# Reshaping a nanobody against the ribonuclease VapC

A histidine on a helix of the target, the ribonuclease VapC from Thermaceae, lay where two loops of the starting nanobody met. Around it, the site mixed glutamates with small nonpolar patches.

Target sequence: MIPPFLDTSALVKRYDPHEPGGSEVRALLEGAKAVLVSSLAIVEAVSAFRIKERQGVFTPEEVHLAVEALEAHAALQYRSVPPRPPVLREAKRLLLRHKLRAYDALHLATALVVARVGGLHPQELPFWTADEEQAKAAEAEGLAVRRV

Starting nanobody: EVQLLESGGGEVQPGGSLRLSCAASGFTFSLYALSWYRQAPGKQREWVSTIFPGGSTSYAESVKGRFTISRDNAKNTLYLQMSSLRAEDTAVYYCAKSFGNIVVGYKNEEYYGYWGQGTLVTVKP

This is the structural model for those sequences.
């Protein structure tokens, strides 16, 4: 079974019950032995938790607990893929073709490179995102997109 | 199927001790926050304690220093060690598994999708 890929916008929904689409992400993660993420997603998730703290959505205690849980999950369930040169080259190609921020392009590039290295057609790799521009770009690149 | 089964309840004198257990199955035990709740007769269910996947713990103020939550990931078992028991600790005690790893509002019972049937703890006057 091919593990799904989650970008940061989808991944963070695991940790906050008020996030729209969170029930779908939690159901996925409850059933999955592993999921694929960019290693950048771990860093971005910590930033997202701190943003929620500044907004008053998370307390400082809740940020600490979320980071601790994130690290435990990364050790046990998240297959983290670093942005090595093939991912960087692919991200540049994507930025020239799609309306994406740089970090969004890095996530999409990671998924496409993983599919390519694994000998998969992009349609065989589920790509989970909550960002509409990311979803459009992922669909245009042929990934099996799941919007949350 | 997720299953949670509490045991270890019984009668105890004030100042006494009990250890509650919750046997869990049907999910990857180590990935989830787990909580104890209790419900005294005629009262709303109240949060007692939570243990998180990374090992951190949190306690209701009324039990802090007297109760200890722990987990054994090899045995898929959650524990609540209760000491210095008081009459107000009399309740049915429940274990509960969170939906995913929800950390915001972890004391709120609506974010727990799976519950045991409970075990009765009675502290005699």
């Amino acid at each position: 079974m091919i593990p799904p890929f989650l970008d940061t916008s989808a991944l963070v929904k695991r940790y906050d019950p008020h996030e729209p689409g969170g029930s779908e992400v939690r159901a996925l993660l409850e059933g999955a032995k592993a999921v694929l993420v960019s290693s950048l997603a771990i860093v971005e998730a910590v930033s997202a938790f701190r943003i929620k703290e500044r907004q008053g959505v998370f307390t400082p205690e809740e940020v600490h607990l979320a980071v601790e849980a994130l690290e435990a999950h990364a050790a046990l369930q998240y297959r983290s893929v670093p942005p090595r040169p093939p991912v960087l080259r692919e991200a540049k190609r994507l930025l020239l073709r799609h309306k994406l921020r740089a970090y969004d392009a890095l996530h999409l590039a990671t998924a496409l490179v993983v599919a390519r290295v694994g000998g998969l057609h992009p349609q065989e790799l589920p790509f989970w995102t909550a960002d509409e521009e990311q979803a459009k770009a992922a669909e245009a690149e042929g990934l099996a997109v799941r919007r949350v | 199927e997720v299953q949670l089964l509490e045991s270890g309840g019984g009668e105890v004198q004030p100042g006494g001790s009990l250890r509650l257990s919750c046997a869990a199955s049907g999910f990857t035990f180590s990935l989830y926050a787990l909580s104890w709740y209790r419900q005294a007769p005629g009262k709303q269910r109240e949060w007692v304690s939570t243990i998180f996947p990374g090992g951190s713990t949190s306690y209701a103020e009324s039990v802090k220093g007297r109760f200890t939550i722990s987990r054994d990931n090899a045995k898929n078992t959650l524990y609540l060690q209760m000491s210095s028991l008081r009459a107000e600790d009399t309740a049915v005690y429940y274990c509960a598994k969170s939906f995913g790893n929800i950390v915001v509002g972890y004391k709120n019972e609506e974010y727990y999708g799976y519950w045991g049937q409970g075990t009765l703890v009675t502290v005699k006057p």

Every structure and every shift in binding described here was computed rather than measured. Numbering runs sequentially along each chain, not by an antibody scheme.

That histidine, target H73, touched binder L31 in CDR1 and N101 in CDR3. Binder F52, V103 and Y106 gathered around target L65, while binder S56, K97, G105 and Y106 made polar contacts with target E68, E30, E62 and E61, respectively. Each step altered the working design, the best sequence up to that point.

## Step 1: L to N at position 31, Y to A at 32, N to Y at 101

In the variant carrying N31, A32 and Y101, predicted recognition of the target was far poorer. Binder L31 had rested against target H73, L76 and Q77, binder N101 against target Y15 and H73, and binder Y32 had grazed target E30. No reliable complex emerged. Lost nonpolar packing or crowding near the histidine might have been responsible.

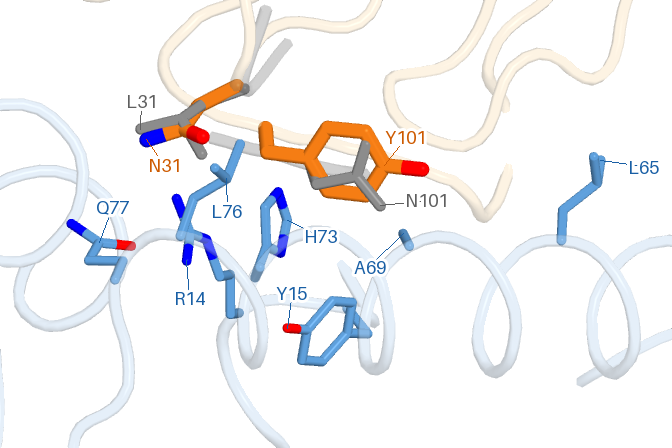
Binder N to Y at 101 and L to N at 31, with old side chains gray, new ones orange, and target residues including Y15, H73 and L76 blue. These views use one predicted model apiece and draw its polar contacts as dashes; the text counts only contacts that most of the models share.

## Step 2: G to Y at position 54

Replacing G54 with tyrosine was expected to compromise binding severely. This CDR2 glycine had only brushed target E68 and A72, and the variant could not be placed with confidence. Glycine allows tight turns and close approaches, either of which a large ring might have prevented.

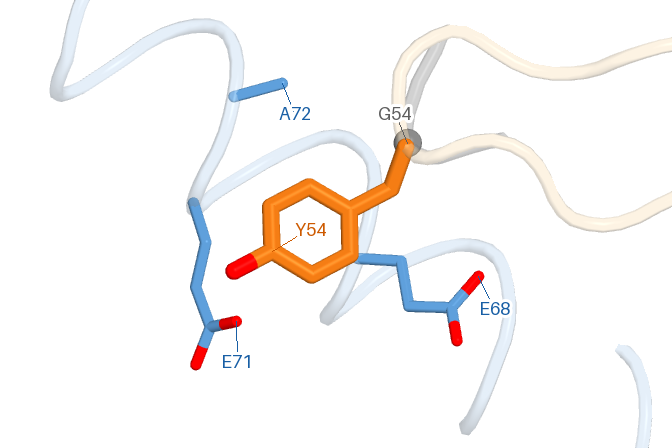
Binder G to Y at 54, beside target E68, E71 and A72.

## Step 3: F to E at position 99

The E99 variant outperformed the working design in the calculations and replaced it. Binder F99 had scarcely reached target R26, and the glutamate held no lasting contact, so contacts did not explain the gain. A charged group may simply have suited this position better than an underused aromatic ring.

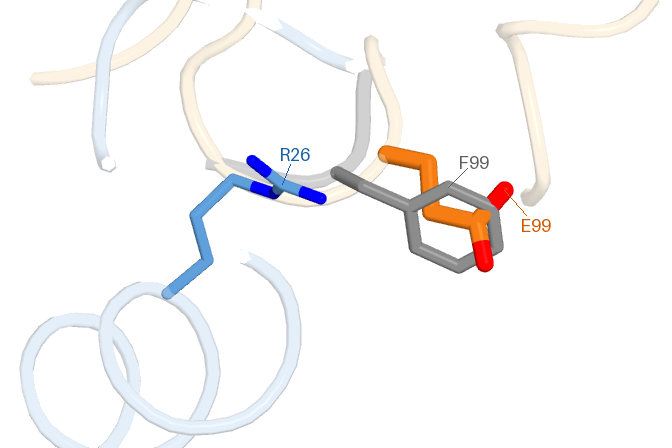
Binder F to E at 99, with target R26.

## Step 4: L to V at position 31, N to Q at 101, V to L at 103

Calculations indicated that V31, Q101 and L103 together strongly disfavored complex formation. Binder V31 kept the backbone hydrogen bond to target H73 but no longer reached Q77. Binder Q101 touched target R14 and H73 as before, while the longer side chain at 103 shifted from target L65 and A66 to A66 and A69. Although chemically conservative, these changes apparently disturbed a close fit.

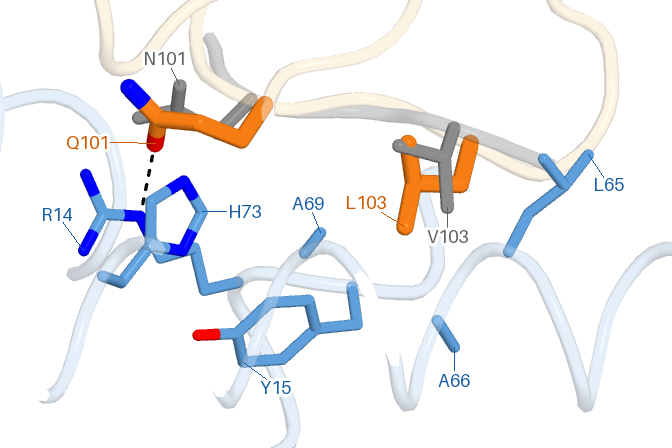
Binder V to L at 103 and N to Q at 101, near target R14, L65, A66, A69 and H73.

## Step 5: P to V at position 53

The V53 variant was predicted to associate less readily than the working design. The proline had lain against target A69, whereas valine met A72. Trading one alanine contact for another offered little explanation for the loss.

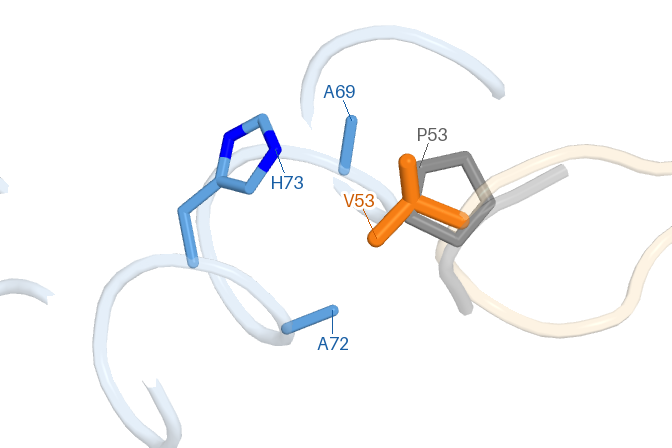
Binder P to V at 53, with target A69, A72 and H73.

## Step 6: P to D at position 53

With D53 installed, the nanobody was modelled as a far inferior binder. No dependable arrangement was found to compare with the proline's packing on target A69. Burying a carboxylate against an alanine surface is costly, which could account for the result.

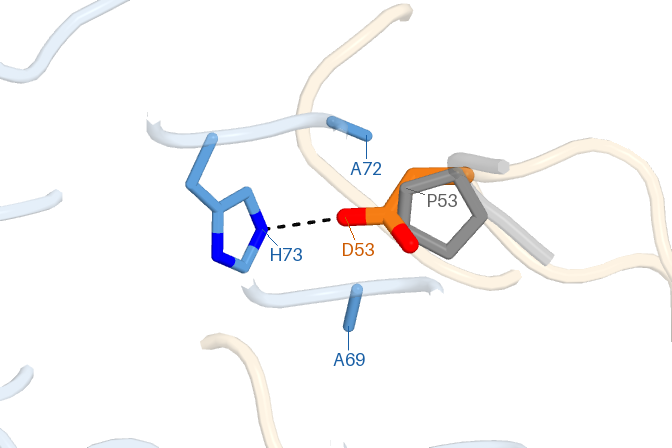
Binder P to D at 53, with target A69, A72 and H73.

## Step 7: F to K at position 27, L to T at 31, G to K at 105

In the variant with K27, T31 and K105, computed recognition was poorer. Binder position 27 stayed at the fringe near target E30, and 105 kept its backbone bond to target E62. Binder T31, like valine earlier, lost target Q77, suggesting that leucine's reach mattered, although it was never changed alone. New backbone hydrogen bonds from binder G54 and G55 to target E68 did not compensate.

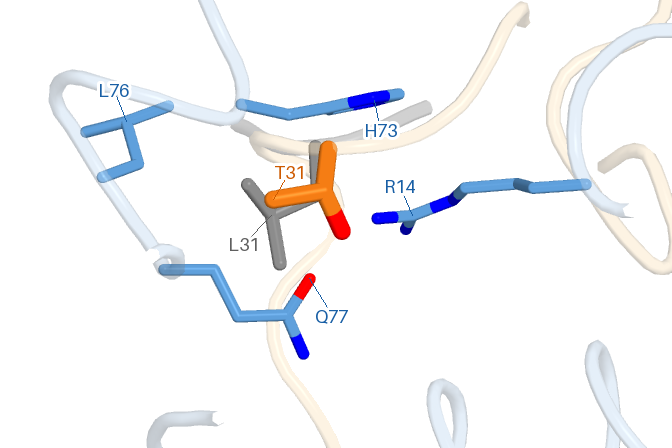
Binder L to T at 31, among target R14, H73, L76 and Q77.

## Step 8: S to H at position 58, G to D at 100, Y to M at 106

Introducing H58, D100 and M106 was expected to impair binding greatly, and no trustworthy complex resulted. Binder Y106 had covered target L65 and hydrogen-bonded to E61, a bond methionine could not reproduce. Binder S58 had skimmed target E61, and binder G100 target R26 and E30. Repulsion between the new aspartate and E30 was another possible cause.

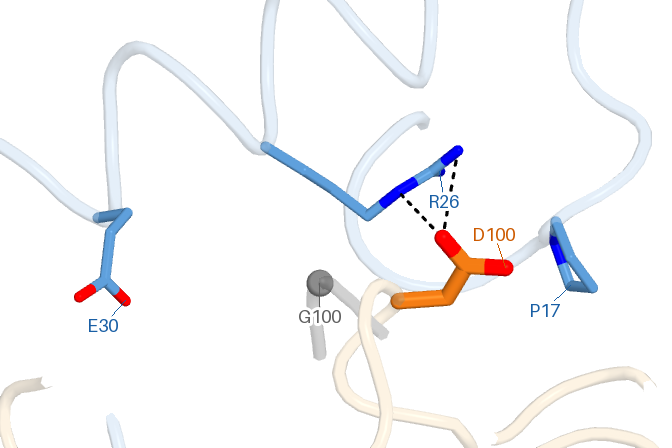
Binder G to D at 100, near target P17, R26 and E30.

## Step 9: Y to K at position 32

The K32 variant underperformed the working design in the predictions. Tyrosine's packing against target E30 gave way to a salt bridge, and binder G55 gained a backbone bond to target E68. Exposed ion pairs compete with water, so the bridge may have been worth less than the ring it replaced.

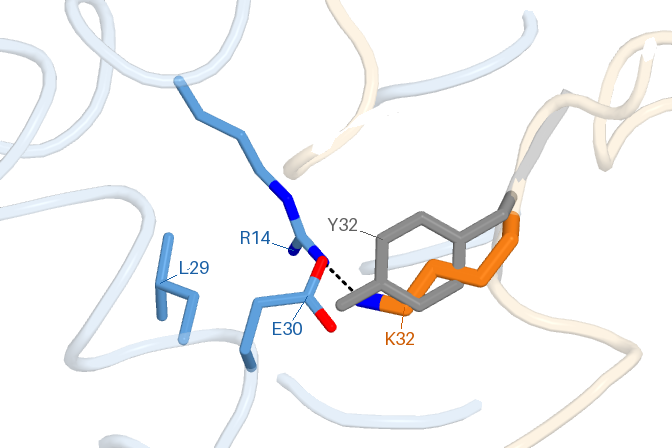
Binder Y to K at 32, with target R14, L29 and E30.

## Step 10: G to Y at position 55

Calculations indicated that tyrosine at 55 was roughly neutral toward complex formation, and it was not kept. Old and new residues alike made only glancing contact with target E68. The ring probably pointed away from the interface.

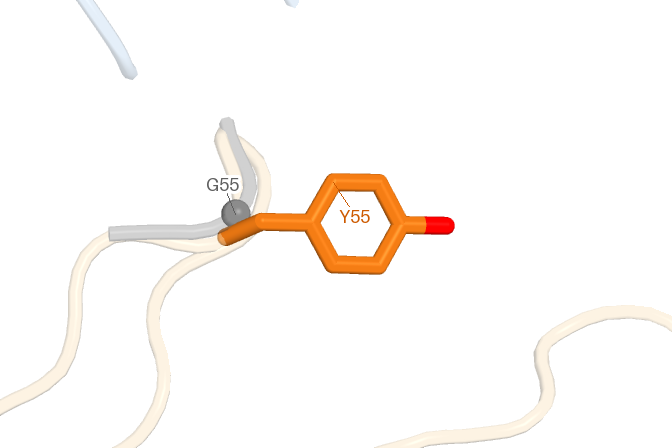
Binder G to Y at 55, with no target residue near enough to draw.

## Step 11: S to Y at position 56

The Y56 variant was predicted to associate far less readily. Serine had hydrogen-bonded to target E68 through both backbone and side chain. Tyrosine lost both bonds and leaned on target H64 and L65 instead. Its hydroxyl presumably lay too far from the backbone to serve the same carboxylate.

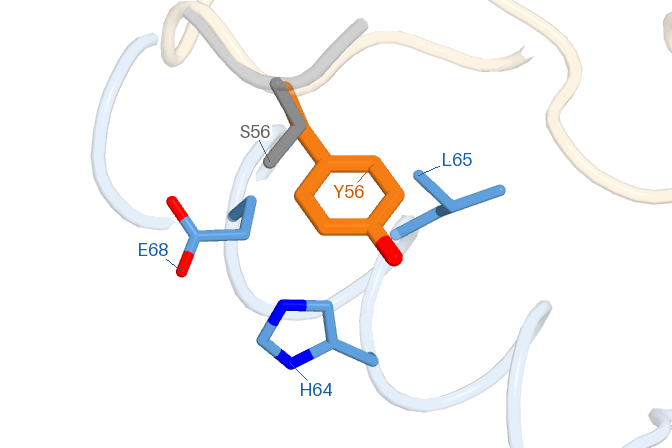
Binder S to Y at 56, beside target H64, L65 and E68.

## Step 12: P to V at position 53, V to A at 103, V to I at 104

With V53, A103 and I104 installed, the nanobody was modelled as a superior binder, and all three joined E99 in the working design. Binder V53 now touched target A72 as well as A69. The smaller A103 retained target L65 and A66, and the larger I104 retained target P17, F58 and E62. Elsewhere, binder Y32 gained a hydrogen bond to the backbone of target E30, and binder I102 left target R26.

Because V53 alone had been unfavorable, either its partners outweighed it or they altered how it fitted.

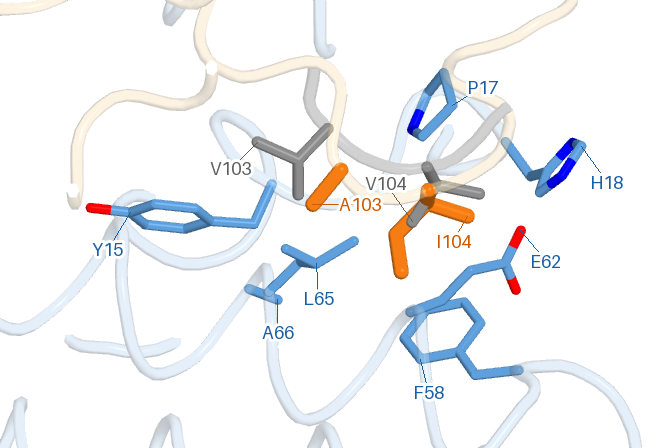
Binder V to I at 104 and V to A at 103, against target P17, F58, E62, L65 and A66.

## Step 13: V to P at position 53, S to D at 98, E to L at 99

In the variant bearing P53, D98 and L99, predicted recognition was much poorer. The restored proline gave up packing on target A69 and A72, merely grazing A72 and H73. Binder positions 98 and 99 remained largely out of contact, leaving their share unclear. Added backbone bonds from binder G55 and S56 to target E68 did not rescue the variant.

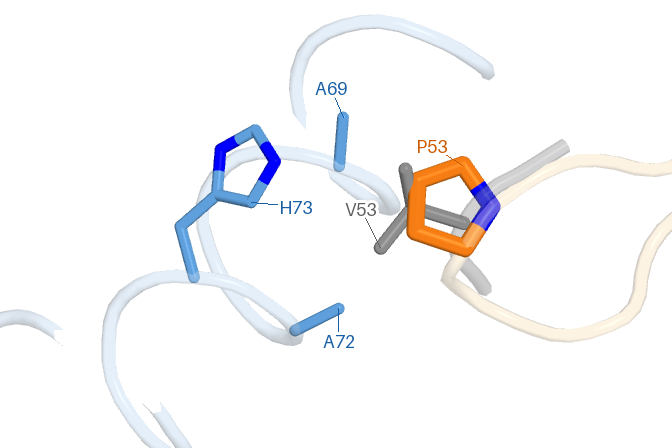
Binder V to P at 53, near target A69, A72 and H73.

## Step 14: S to K at position 58, S to G at 98, E to K at 110

Introducing K58, G98 and K110 was expected to improve binding, and the set was carried forward. Where serine had hardly reached target E61, binder K58 formed a salt bridge with it and packed against both E61 and L65. Lysine's hydrocarbon stem and charged tip plausibly suited this mixed surface. Binder positions 98 and 110 had no stable contacts before or after, but could have contributed through flexibility or overall charge.

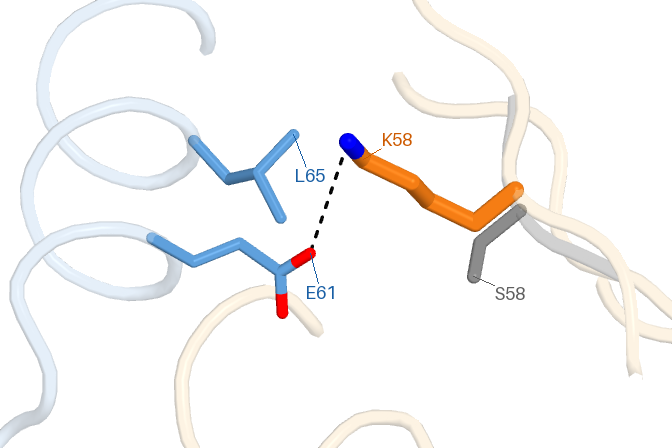
Binder S to K at 58, with target E61 and L65.

## Step 15: V to T at position 53, K to N at 58, I to M at 104

The combination of T53, N58 and M104 fell far below the working design in the calculations. Binder T53 still met target A72, but binder N58 exchanged the salt bridge and packing for a hydrogen bond to target E61. Binder M104 added target H18 to the earlier contacts. Meanwhile, binder N101 and G105 lost their backbone bonds to target R14 and E62, and binder Y106 its packing on target E61, suggesting that CDR3 had been displaced.

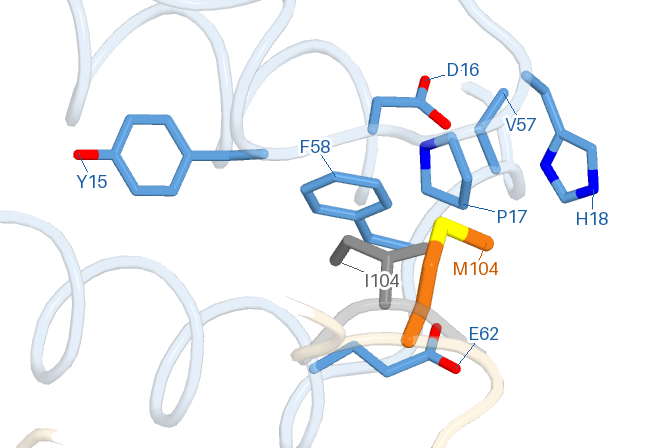
Binder I to M at 104, among target P17, H18, F58 and E62.

## The resulting design

The best design came from step 14, and its predicted binding was far better than at the start. It carried P to V at position 53, S to K at 58, S to G at 98, F to E at 99, V to A at 103, V to I at 104 and E to K at 110.

Final sequence: EVQLLESGGGEVQPGGSLRLSCAASGFTFSLYALSWYRQAPGKQREWVSTIFVGGSTKYAESVKGRFTISRDNAKNTLYLQMSSLRAEDTAVYYCAKGEGNIAIGYKNEKYYGYWGQGTLVTVKP

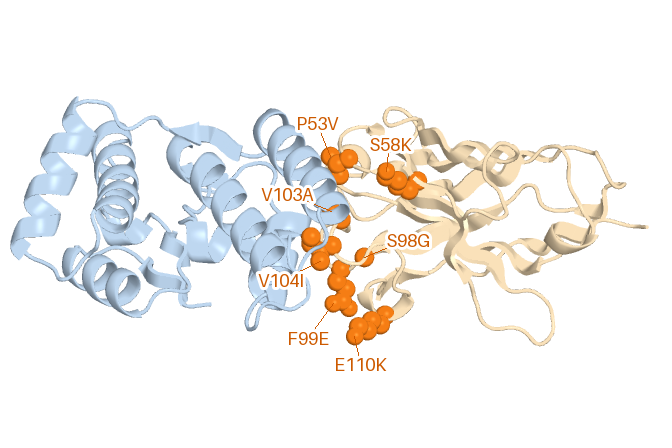
The whole final complex, with the target pale blue, the binder pale orange and side chains that differ from the start as orange spheres.

## What this target asked of a binder

The predictions favored closely sized nonpolar side chains: binder L31 against target H73, L76 and Q77, A103 against target L65 and A66, and I104 against target P17, F58 and E62. Binder F52 and Y106 covered target L65. Binder V53, on target A72, was favored only in company with A103 and I104.

Among polar contacts, the favored design offered a short hydroxyl at binder 56 to target E68, lysines at 58 and 97 to target E61 and E30, and tyrosines at 32, 106 and 111 to target E30, E61 and H18. The binder backbone at 101 and 105 bonded to target R14 and E62.

The predictions argued against tyrosine at binder 54 or 56, aspartate at 53 and lysine at 32. Less certainly, because they were tried only in combinations, shorter residues at 31, leucine at 103 and methionine at 104 or 106 were also disfavored. An added hydrogen bond or salt bridge was no assurance of better predicted binding when existing packing was lost.